The target was sucrose-6-phosphate hydrolase from Bacillota.

Target sequence: MRQWTRQERYRILHDPQELWDMHEKISKSNYRQSFHIQPITGLLNDPNGFVWHDNKWHLFYQWCPWGAVHGLKYWYHIVSKDLVTWKNLGVCIMPDREYDNKGAYSGSAMPIGDSLYLYYTGNHRDEDWTRRSYTCLAKLKDDGWVEKYPLPLFGPNPKYSEHQRDPKIFM

Starting nanobody, numbered sequentially along the chain: DVQLQESGGGLVQAGGSLRLSCAASGSISIFFYTGWWRQAPGKEREFVARINLFGGTLLADSVKGRFTISIDSAENTLALQMNRLKPEDTAVYYCFARPYGEYWGQGTQVTVSS

Predicted complex (target, then binder):
Amino acid sequence: MRQWTRQERYRILHDPQELWDMHEKISKSNYRQSFHIQPITGLLNDPNGFVWHDNKWHLFYQWCPWGAVHGLKYWYHIVSKDLVTWKNLGVCIMPDREYDNKGAYSGSAMPIGDSLYLYYTGNHRDEDWTRRSYTCLAKLKDDGWVEKYPLPLFGPNPKYSEHQRDPKIFM
Amino acid sequence: DVQLQESGGGLVQAGGSLRLSCAASGSISIFFYTGWWRQAPGKEREFVARINLFGGTLLADSVKGRFTISIDSAENTLALQMNRLKPEDTAVYYCFARPYGEYWGQGTQVTVSS
Repeated sequence: MRQWTRQERYRILHDPQELWDMHEKISKSNYRQSFHIQPITGLLNDPNGFVWHDNKWHLFYQWCPWGAVHGLKYWYHIVSKDLVTWKNLGVCIMPDREYDNKGAYSGSAMPIGDSLYLYYTGNHRDEDWTRRSYTCLAKLKDDGWVEKYPLPLFGPNPKYSEHQRDPKIFM
Repeated sequence: DVQLQESGGGLVQAGGSLRLSCAASGSISIFFYTGWWRQAPGKEREFVARINLFGGTLLADSVKGRFTISIDSAENTLALQMNRLKPEDTAVYYCFARPYGEYWGQGTQVTVSS
């Protein structure tokens, strides 16, 4: 595999043709058919949230569109009524704030009343690449997107534990 | 800079069909989501349907089974096929696109007579 620069790994996704090219590669992989839950492109990490709400199962996972390289992460959202057939709802959290400018990392989903809330780690890098992490909150909206709270709930967090978990790669 | 323009609204009798279109000044396929919201007089704007970059769709419960959303990449348009229309579907329908900011059309009136 060619070596990716830091800039390439952490760039935000603007070009849908690039996604379509990666999707075509992954769709032809024999490993993709061994599992019910497969990413459209990129690397599937462990689930960030798995919860019953509004008469369906919601599954959220960290998604890096750039394949097997560690880089800019989003949250991806899928739903199921039976835990067998899954409907792809798409990206629901993207790194579009200062406090998550280099990724939306792990978290959880919590139903509160009629609403579903998403707690996630906002990954921030300064210009000198100093890492800061924040605990962020977003509310899932009817159109499948999120309303982010304007500021993090907590942070910068004093220590971000090593997350040495092997991602499940569905390729 | 992206501009969205709706067309295809009008007056239709209950049980009828109507097809809305939304044209974009840029490529519609560059958005993570594109879709439709509607607003009836005296009511808040409500979600109708959206489609993501990979063709995954989401429809409001009130329109499931009656409305279909699609993208025509060759025409660079978003379409909403509305079947079995009811008087409660009467509203201004707005085309919408996301990810970086919100892009809205001017709206097109749909009126369903009983």

Every structure and binding outcome here came from prediction, and none was measured.

## Trial 1: Positions 32 and 56

By the model's reckoning, the Phe32Met + Gly56Arg variant was a far weaker binder than the starting design. In CDR1, the binder's Phe32 had rested against target Leu13, Tyr74 and Met94, while Gly56 in CDR2 had only grazed target Asn88. The variant could not be placed reliably, so there were no new contacts to inspect. Losing a flat aromatic ring may have hurt, as may adding a long, charged arginine. The starting design remained the current lead.

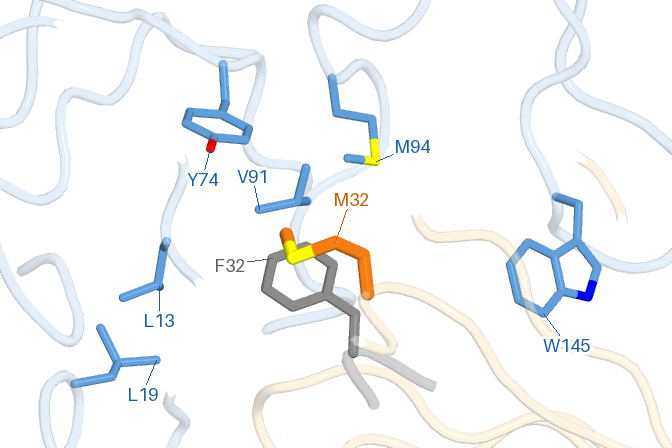
Phe32Met near target Leu13, Tyr74 and Met94, with the old side chain in gray, the new one in orange and target residues in blue. Only one of the repeated predictions is pictured each time, with dashes for its possible hydrogen bonds; the discussion ignores those that don't recur across predictions.

## Trial 2: Positions 54 and 57

Once Phe54Trp + Thr57Asp was in the sequence, predicted affinity was about unchanged. In CDR2, Phe54 had packed against target Leu19, Trp20 and Ile40. Tryptophan kept Ile40, left the other two, and both packed against and hydrogen-bonded to target His23. Asp57 preserved the backbone hydrogen bond to target Lys87 and added a salt bridge with it, while the binder's Phe32 lost target Tyr74. Gains and losses may have cancelled, and neither mutation was kept.

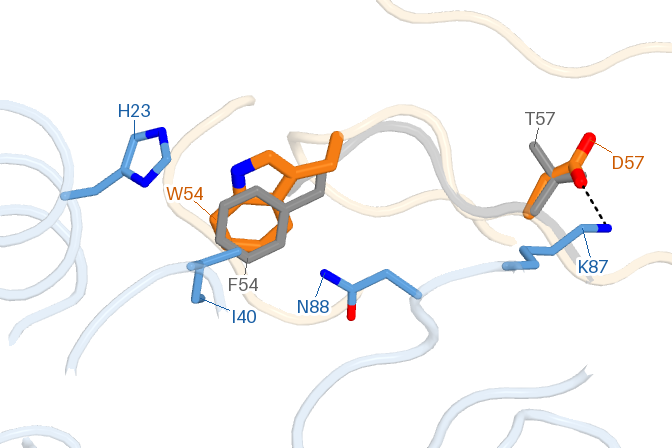
Phe54Trp + Thr57Asp near target His23, Ile40 and Lys87, with the old binder laid onto the new pose.

## Trial 3: Positions 33 and 58

With Tyr33Met + Leu58Tyr, the current lead was predicted to remain the better binder. Tyr33 in CDR1 had hydrogen-bonded to the backbone of target Leu89 and Val91 and packed against Val91 and Trp145. Leu58 in CDR2 had leaned on target Asp143. No dependable pose emerged for the variant. Methionine has neither tyrosine's ring nor its hydroxyl, a plausible cost, although the added bulk at 58 could also have mattered.

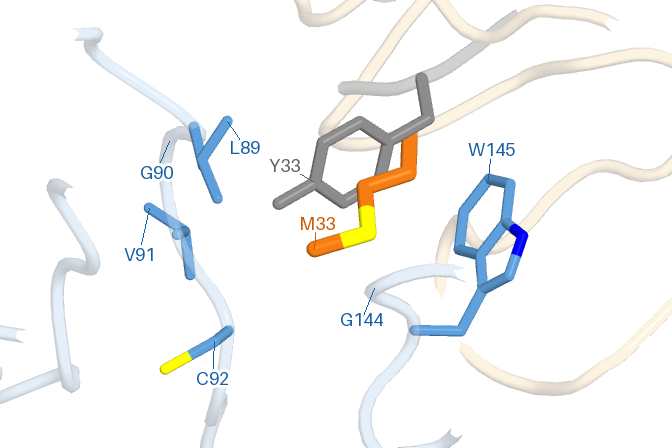
Tyr33Met near target Leu89, Val91 and Trp145.

## Trial 4: Positions 29 and 100

Incorporating Ser29Asn + Tyr100Pro reduced predicted affinity. Ser29 in CDR1 had touched target Trp20, and Tyr100 in CDR3 had covered target Ile12, His14 and Met94. The variant's position on the target was uncertain. Proline restricts the backbone and lacks an amide hydrogen, so it may have disturbed the loop, but its effect could not be separated from that of Asn29.

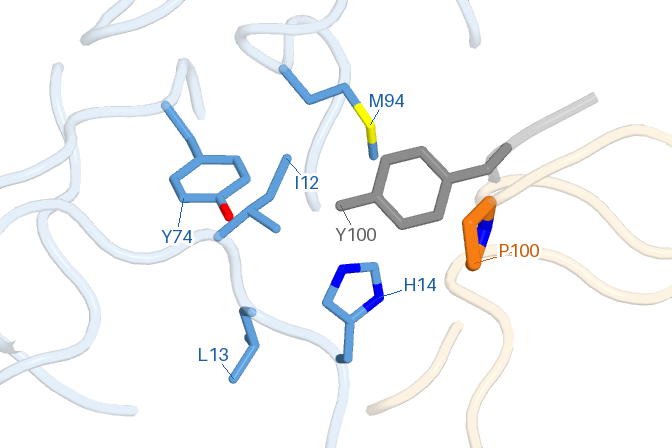
Tyr100Pro near target Ile12, His14 and Met94, with the variant laid onto the earlier design's pose.

## Trial 5: Positions 99 and 100

The model rated the Pro99Phe + Tyr100Ser variant a stronger binder than the current lead. Pro99 in CDR3 had reached only target Met94, whereas phenylalanine lay along target Leu13, His14, Asp15 and Pro16. Ser100 gave up the tyrosine's packing and merely brushed Leu13 and Met94, and the binder's Tyr33 lost its hydrogen bond to target Val91.

In effect, the loop's aromatic ring moved back one position, where it presumably fitted the target better. The pair was carried forward in the new current lead.

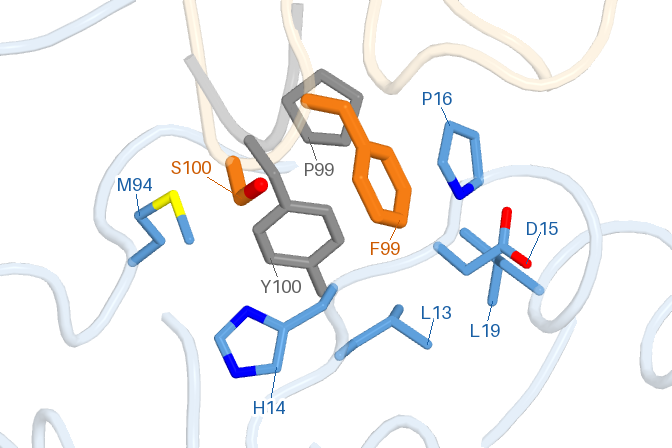
Pro99Phe + Tyr100Ser near target Leu13 through Pro16 and Met94, with the old binder laid onto the new pose.

## Trial 6: Positions 53 and 54

With Leu53Ser + Phe54Asp in the sequence, computed affinity stayed about the same. In the current lead, these CDR2 residues packed against target Leu19 and Tyr76, respectively. Ser53 made no lasting contact, but Asp54 hydrogen-bonded to target Tyr76 and Asn88, and the binder's Ser100 gained a hydrogen bond to the backbone of target Leu13. Polar bonds apparently made up for lost packing, suggesting that position 54 did not need a ring. The pair was set aside.

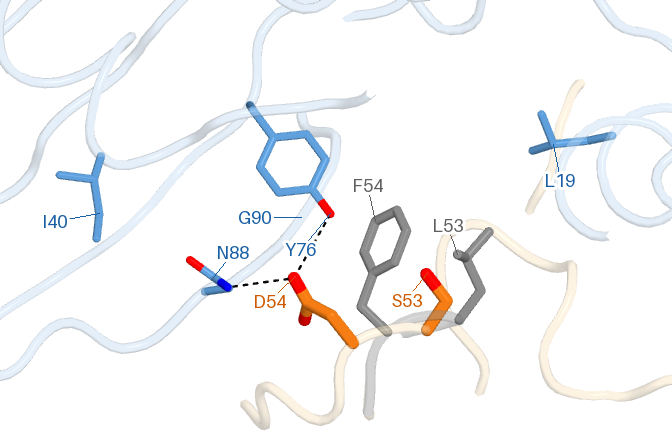
Leu53Ser + Phe54Asp near target Leu19, Tyr76 and Asn88.

## Trial 7: Positions 32 and 50

Against Phe32Tyr + Arg50Ile, the current lead was expected to be much the better binder. Phe32 now sat among the hydrophobic target residues Leu13, Leu19, Val91 and Trp145. Arg50 in CDR2 hydrogen-bonded to the backbone of target Leu89 and Asp143. The variant yielded no trustworthy pose. Isoleucine's side chain cannot donate those bonds, and a tyrosine hydroxyl can be costly to bury, so either mutation might have been responsible.

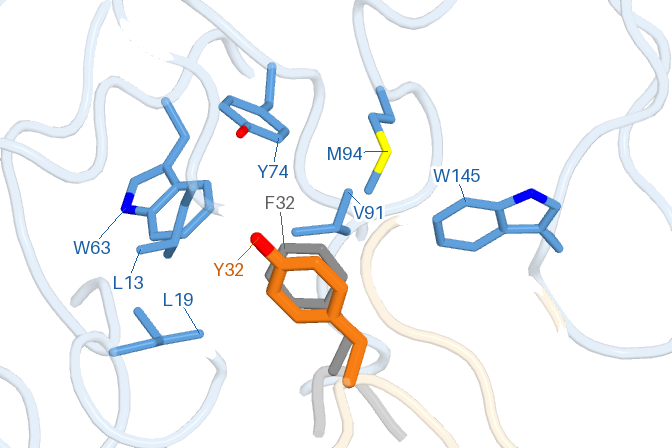
Phe32Tyr near target Leu13, Leu19, Val91 and Trp145.

## Trial 8: Positions 30 and 54

Incorporating Ile30His + Phe54Glu boosted predicted affinity. Ile30 in CDR1 had packed against target Pro16 and Gln17. Histidine kept Pro16, added target Trp20 and hydrogen-bonded to Gln17. Glu54 traded the phenylalanine's contact with target Tyr76 for packing against target His23 and Ile40, a salt bridge with target Arg32 and a hydrogen bond to target Asn88. The binder's Leu53 also reached His23.

Both new side chains could pack and make polar bonds, which probably suited these mixed surfaces. This variant became the current lead.

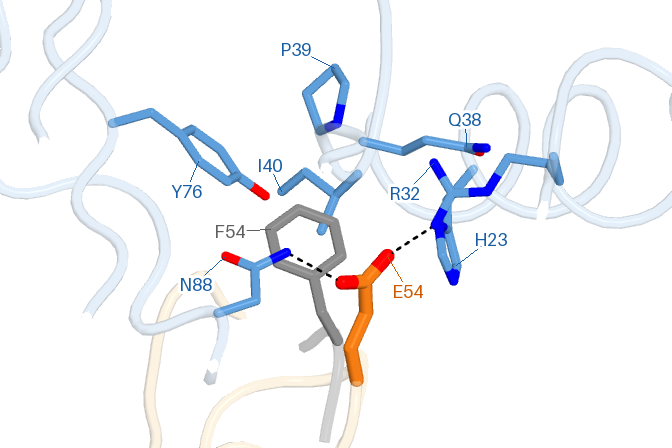
Phe54Glu near target His23, Arg32, Ile40 and Asn88.

## Trial 9: Positions 53 and 56

By the model's estimate, the Leu53Tyr + Gly56Thr variant was about as good a binder as the current lead. Tyr53 kept leucine's packing against target Trp20 and Ile40, dropped target His23 and hydrogen-bonded to target Asn88. Where glycine had skimmed target Lys87 and Asn88, Thr56 packed against the former and hydrogen-bonded to the latter's backbone.

The binder's His30 and Glu54 gained contacts too, but Glu54 left target Ile40, Phe32 left target Leu13, and Thr57 lost its bond to Lys87. The exchange seemed roughly even, and the current lead stood.

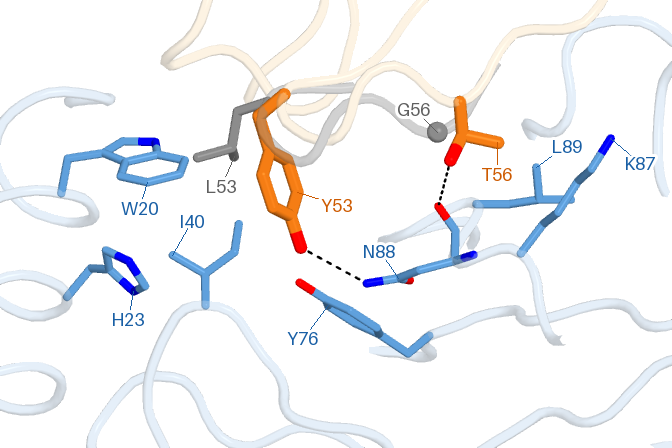
Leu53Tyr + Gly56Thr near target Trp20, Ile40, Lys87 and Asn88.

## Trial 10: Positions 50 and 99

Once Arg50Thr + Phe99Asn was in place, predicted affinity was far lower. Thr50 packed against target Asp143 but lost arginine's hydrogen bonds to the target backbone. Phe99 had covered target Leu13 through Pro16 and Leu19, whereas asparagine made only faint contact with target His14, Pro16 and Trp145. The binder's His30 also left its partners for target Asp15, while Ser29 bonded to target Gln17. Both replacements were probably too small to do their predecessors' jobs.

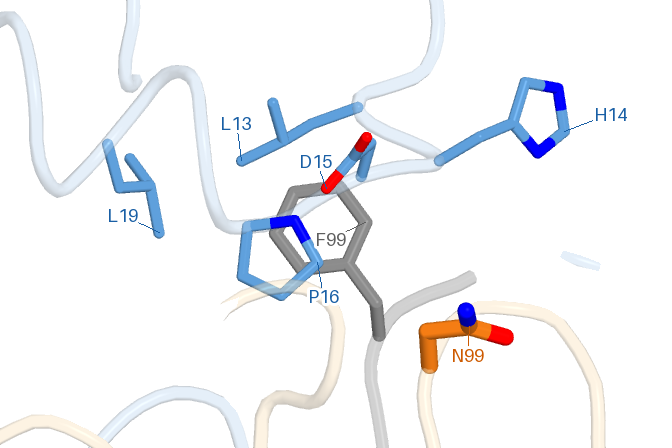
Phe99Asn near target Leu13 through Pro16 and Leu19.

## Trial 11: Positions 32 and 99

With Phe32Val + Phe99Ser, the model left the current lead as the better binder. Phe32 had nestled among target Leu13, Leu19, Trp63, Tyr74, Val91 and Trp145, but valine only grazed Pro16, Trp20, Val91 and Trp145. Ser99 lost the stretch around target Pro16 and scarcely reached Trp145. The pose shifted, with the binder's His30 and Phe31 both leaving Pro16. Removing both rings likely left too little hydrophobic bulk to hold the original arrangement.

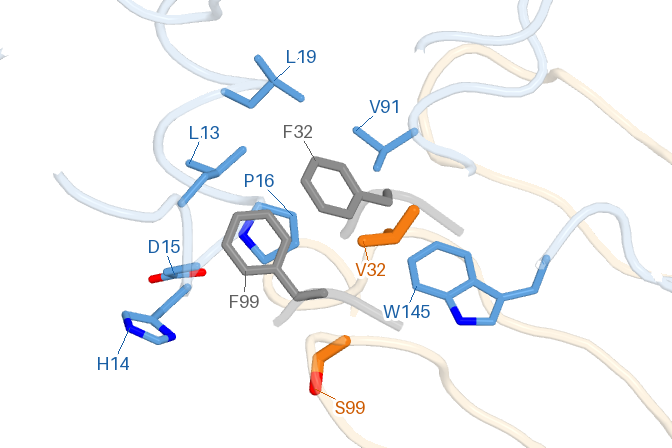
Phe32Val + Phe99Ser near target Leu13, Pro16, Leu19, Val91 and Trp145.

## Trial 12: Positions 31 and 52

Incorporating Phe31Trp + Asn52Phe sharply reduced computed affinity. In CDR1, Trp31 packed against target Pro16, as phenylalanine had. In CDR2, Phe52 gave up asparagine's hydrogen bond to the backbone of target Asn88 and pressed against target Tyr76, Asn88, Leu89 and Gly90. Meanwhile, the binder's Phe32 lost target Tyr74 and Trp145, and Glu54 lost target Ile40. The added bulk may have pushed established contacts apart, so more packing at one position did not mean a better interface.

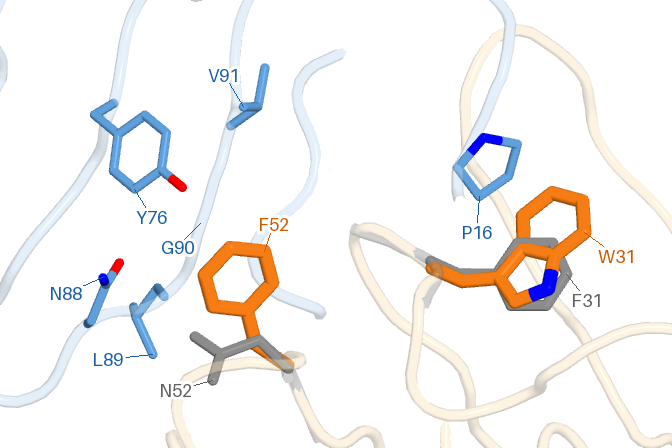
Phe31Trp + Asn52Phe near target Pro16, Tyr76, Asn88 and Leu89.

## Trial 13: Positions 30 and 33

The model judged the His30Phe + Tyr33Asn variant a much weaker binder than the current lead. Phe30 packed against target Pro16, Gln17 and Trp20 but could not supply histidine's hydrogen bond to Gln17. Asn33 hardly reached target Trp145, against which tyrosine had packed. Elsewhere, the binder's Glu54 gained a bond to target Tyr76, and Leu53 lost target His23. The missing bond at 30 and the missing ring at 33 were both plausible causes.

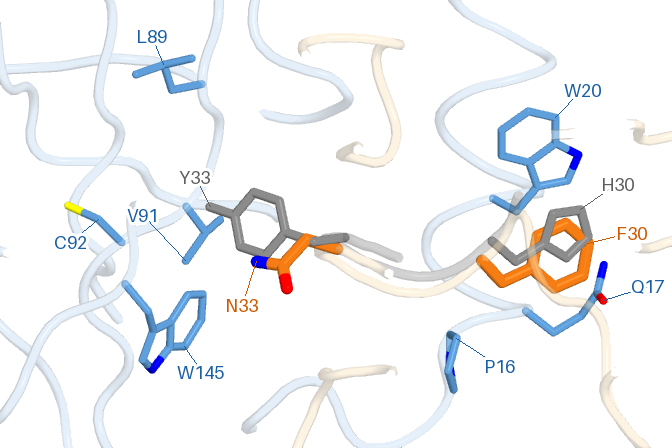
His30Phe + Tyr33Asn near target Pro16, Gln17, Trp20 and Trp145.

## Trial 14: Positions 30 and 32

After His30Phe + Phe32Leu entered the sequence, expected affinity was far lower. Phe30 again packed without bonding to target Gln17. Leu32 kept target Leu19, Val91 and Trp145 but lost Leu13, Trp63 and Tyr74, while the binder's Ser100 gained a hydrogen bond to target His14. Leucine, though hydrophobic, seemingly filled the site less completely than phenylalanine. His30Phe had now appeared in two large predicted declines, which cast suspicion on it without isolating its effect.

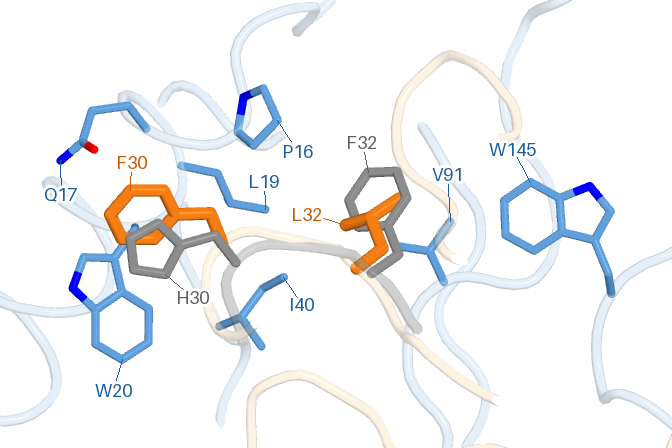
His30Phe + Phe32Leu near target Gln17, Leu19, Val91 and Trp145.

## Trial 15: Positions 50 and 99

Set beside Arg50Gln + Phe99Trp, the current lead was by far the better predicted binder. The variant had no reliable pose. Glutamine can donate hydrogen bonds, but it is shorter than arginine and uncharged, and may not have reached the backbone of target Leu89 and Asp143. Tryptophan may equally have been too large for Phe99's place beside target Leu13 through Pro16.

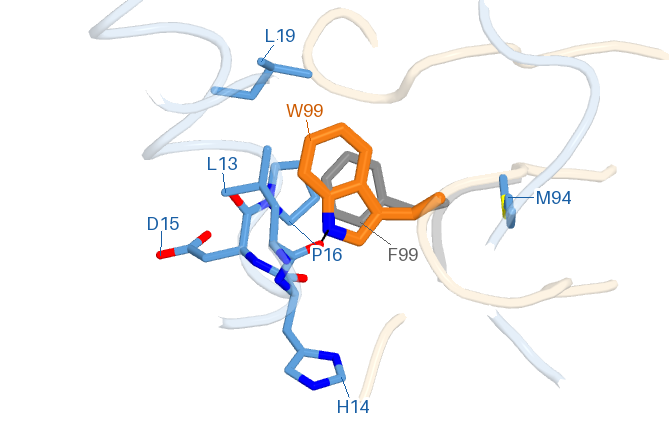
Phe99Trp near target Leu13 through Pro16 and Leu19.

## Trial 16: Positions 50 and 54

Incorporating Arg50Phe + Glu54Tyr greatly reduced modelled affinity, and no convincing pose was found. Phe50 could not make arginine's hydrogen bonds to the target backbone, and Tyr54 could not form glutamate's salt bridge with target Arg32. Earlier designs had accommodated aromatic rings at 54, whereas every variant lacking Arg50 had fared far worse, making position 50 the likelier cause.

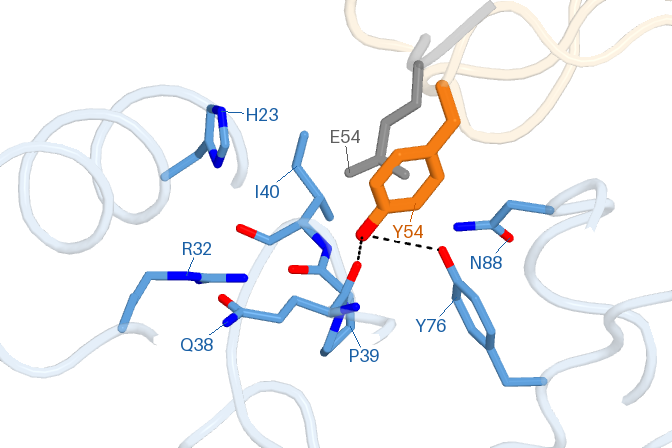
Glu54Tyr near target His23, Arg32, Ile40 and Asn88.

## Trial 17: Positions 31 and 56

By the model's reckoning, the Phe31Tyr + Gly56Val variant was a stronger binder than the current lead. Tyr31 preserved the packing against target Pro16, and Val56 turned glycine's glancing contact with target Lys87 into real packing, plausibly against the lysine's hydrocarbon stem. Threonine had packed there too without a net gain, although alongside a different mutation, so the contacts did not fully explain the improvement. Both mutations were kept.

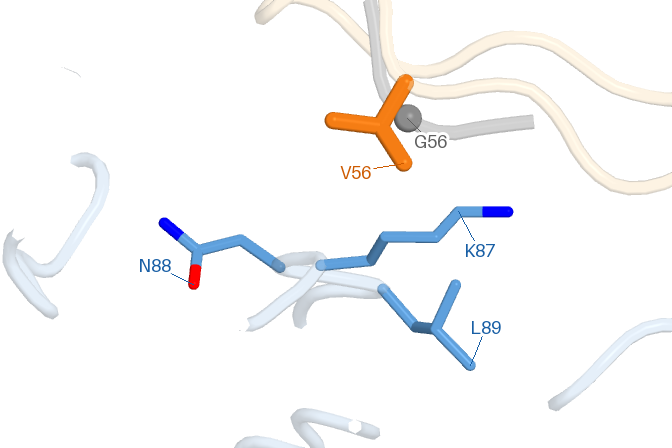
Gly56Val near target Lys87, Asn88 and Leu89.

## What the predictions favored

The best design overall carried Ile30His + Phe31Tyr + Phe54Glu + Gly56Val + Pro99Phe + Tyr100Ser. It was predicted to bind far better than the starting nanobody, with a confidently modelled interface.

Final sequence: DVQLQESGGGLVQAGGSLRLSCAASGSISHYFYTGWWRQAPGKEREFVARINLEGVTLLADSVKGRFTISIDSAENTLALQMNRLKPEDTAVYYCFARFSGEYWGQGTQVTVSS

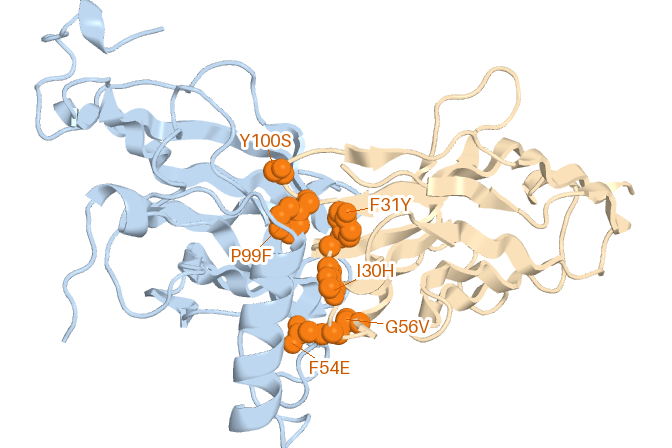
The whole final complex, with the target in pale blue, the binder in pale orange and side chains that differ from the start as orange spheres.

Because mutations came in pairs, each preference remained an inference. The predictions favored an aromatic core on the binder: Phe32 among target Leu19, Trp63, Tyr74, Val91 and Trp145, Phe99 along target Leu13 through Pro16, and Tyr33 against Trp145. Around it, they favored side chains able to hydrogen-bond, with Arg50 reaching the backbone of target Leu89 and Asp143, Asn52 the backbone of target Asn88, and His30 reaching target Gln17. The binder's Trp37, Phe47 and Arg98 added packing but were never varied.

Binder positions 53, 54 and 56 were more forgiving. The predictions preferred leucine and glutamate against target His23 and Ile40, although the glutamate's salt bridge was not seen in the final model, and a compact valine against target Lys87. Tyrosine suited position 31, and serine sufficed at 100 beside Phe99.

They disfavored variants that replaced Arg50, changed Phe32 or Phe99 even conservatively, removed the ring at 33, took the hydrogen bond from 30, or put a bulky ring at 52.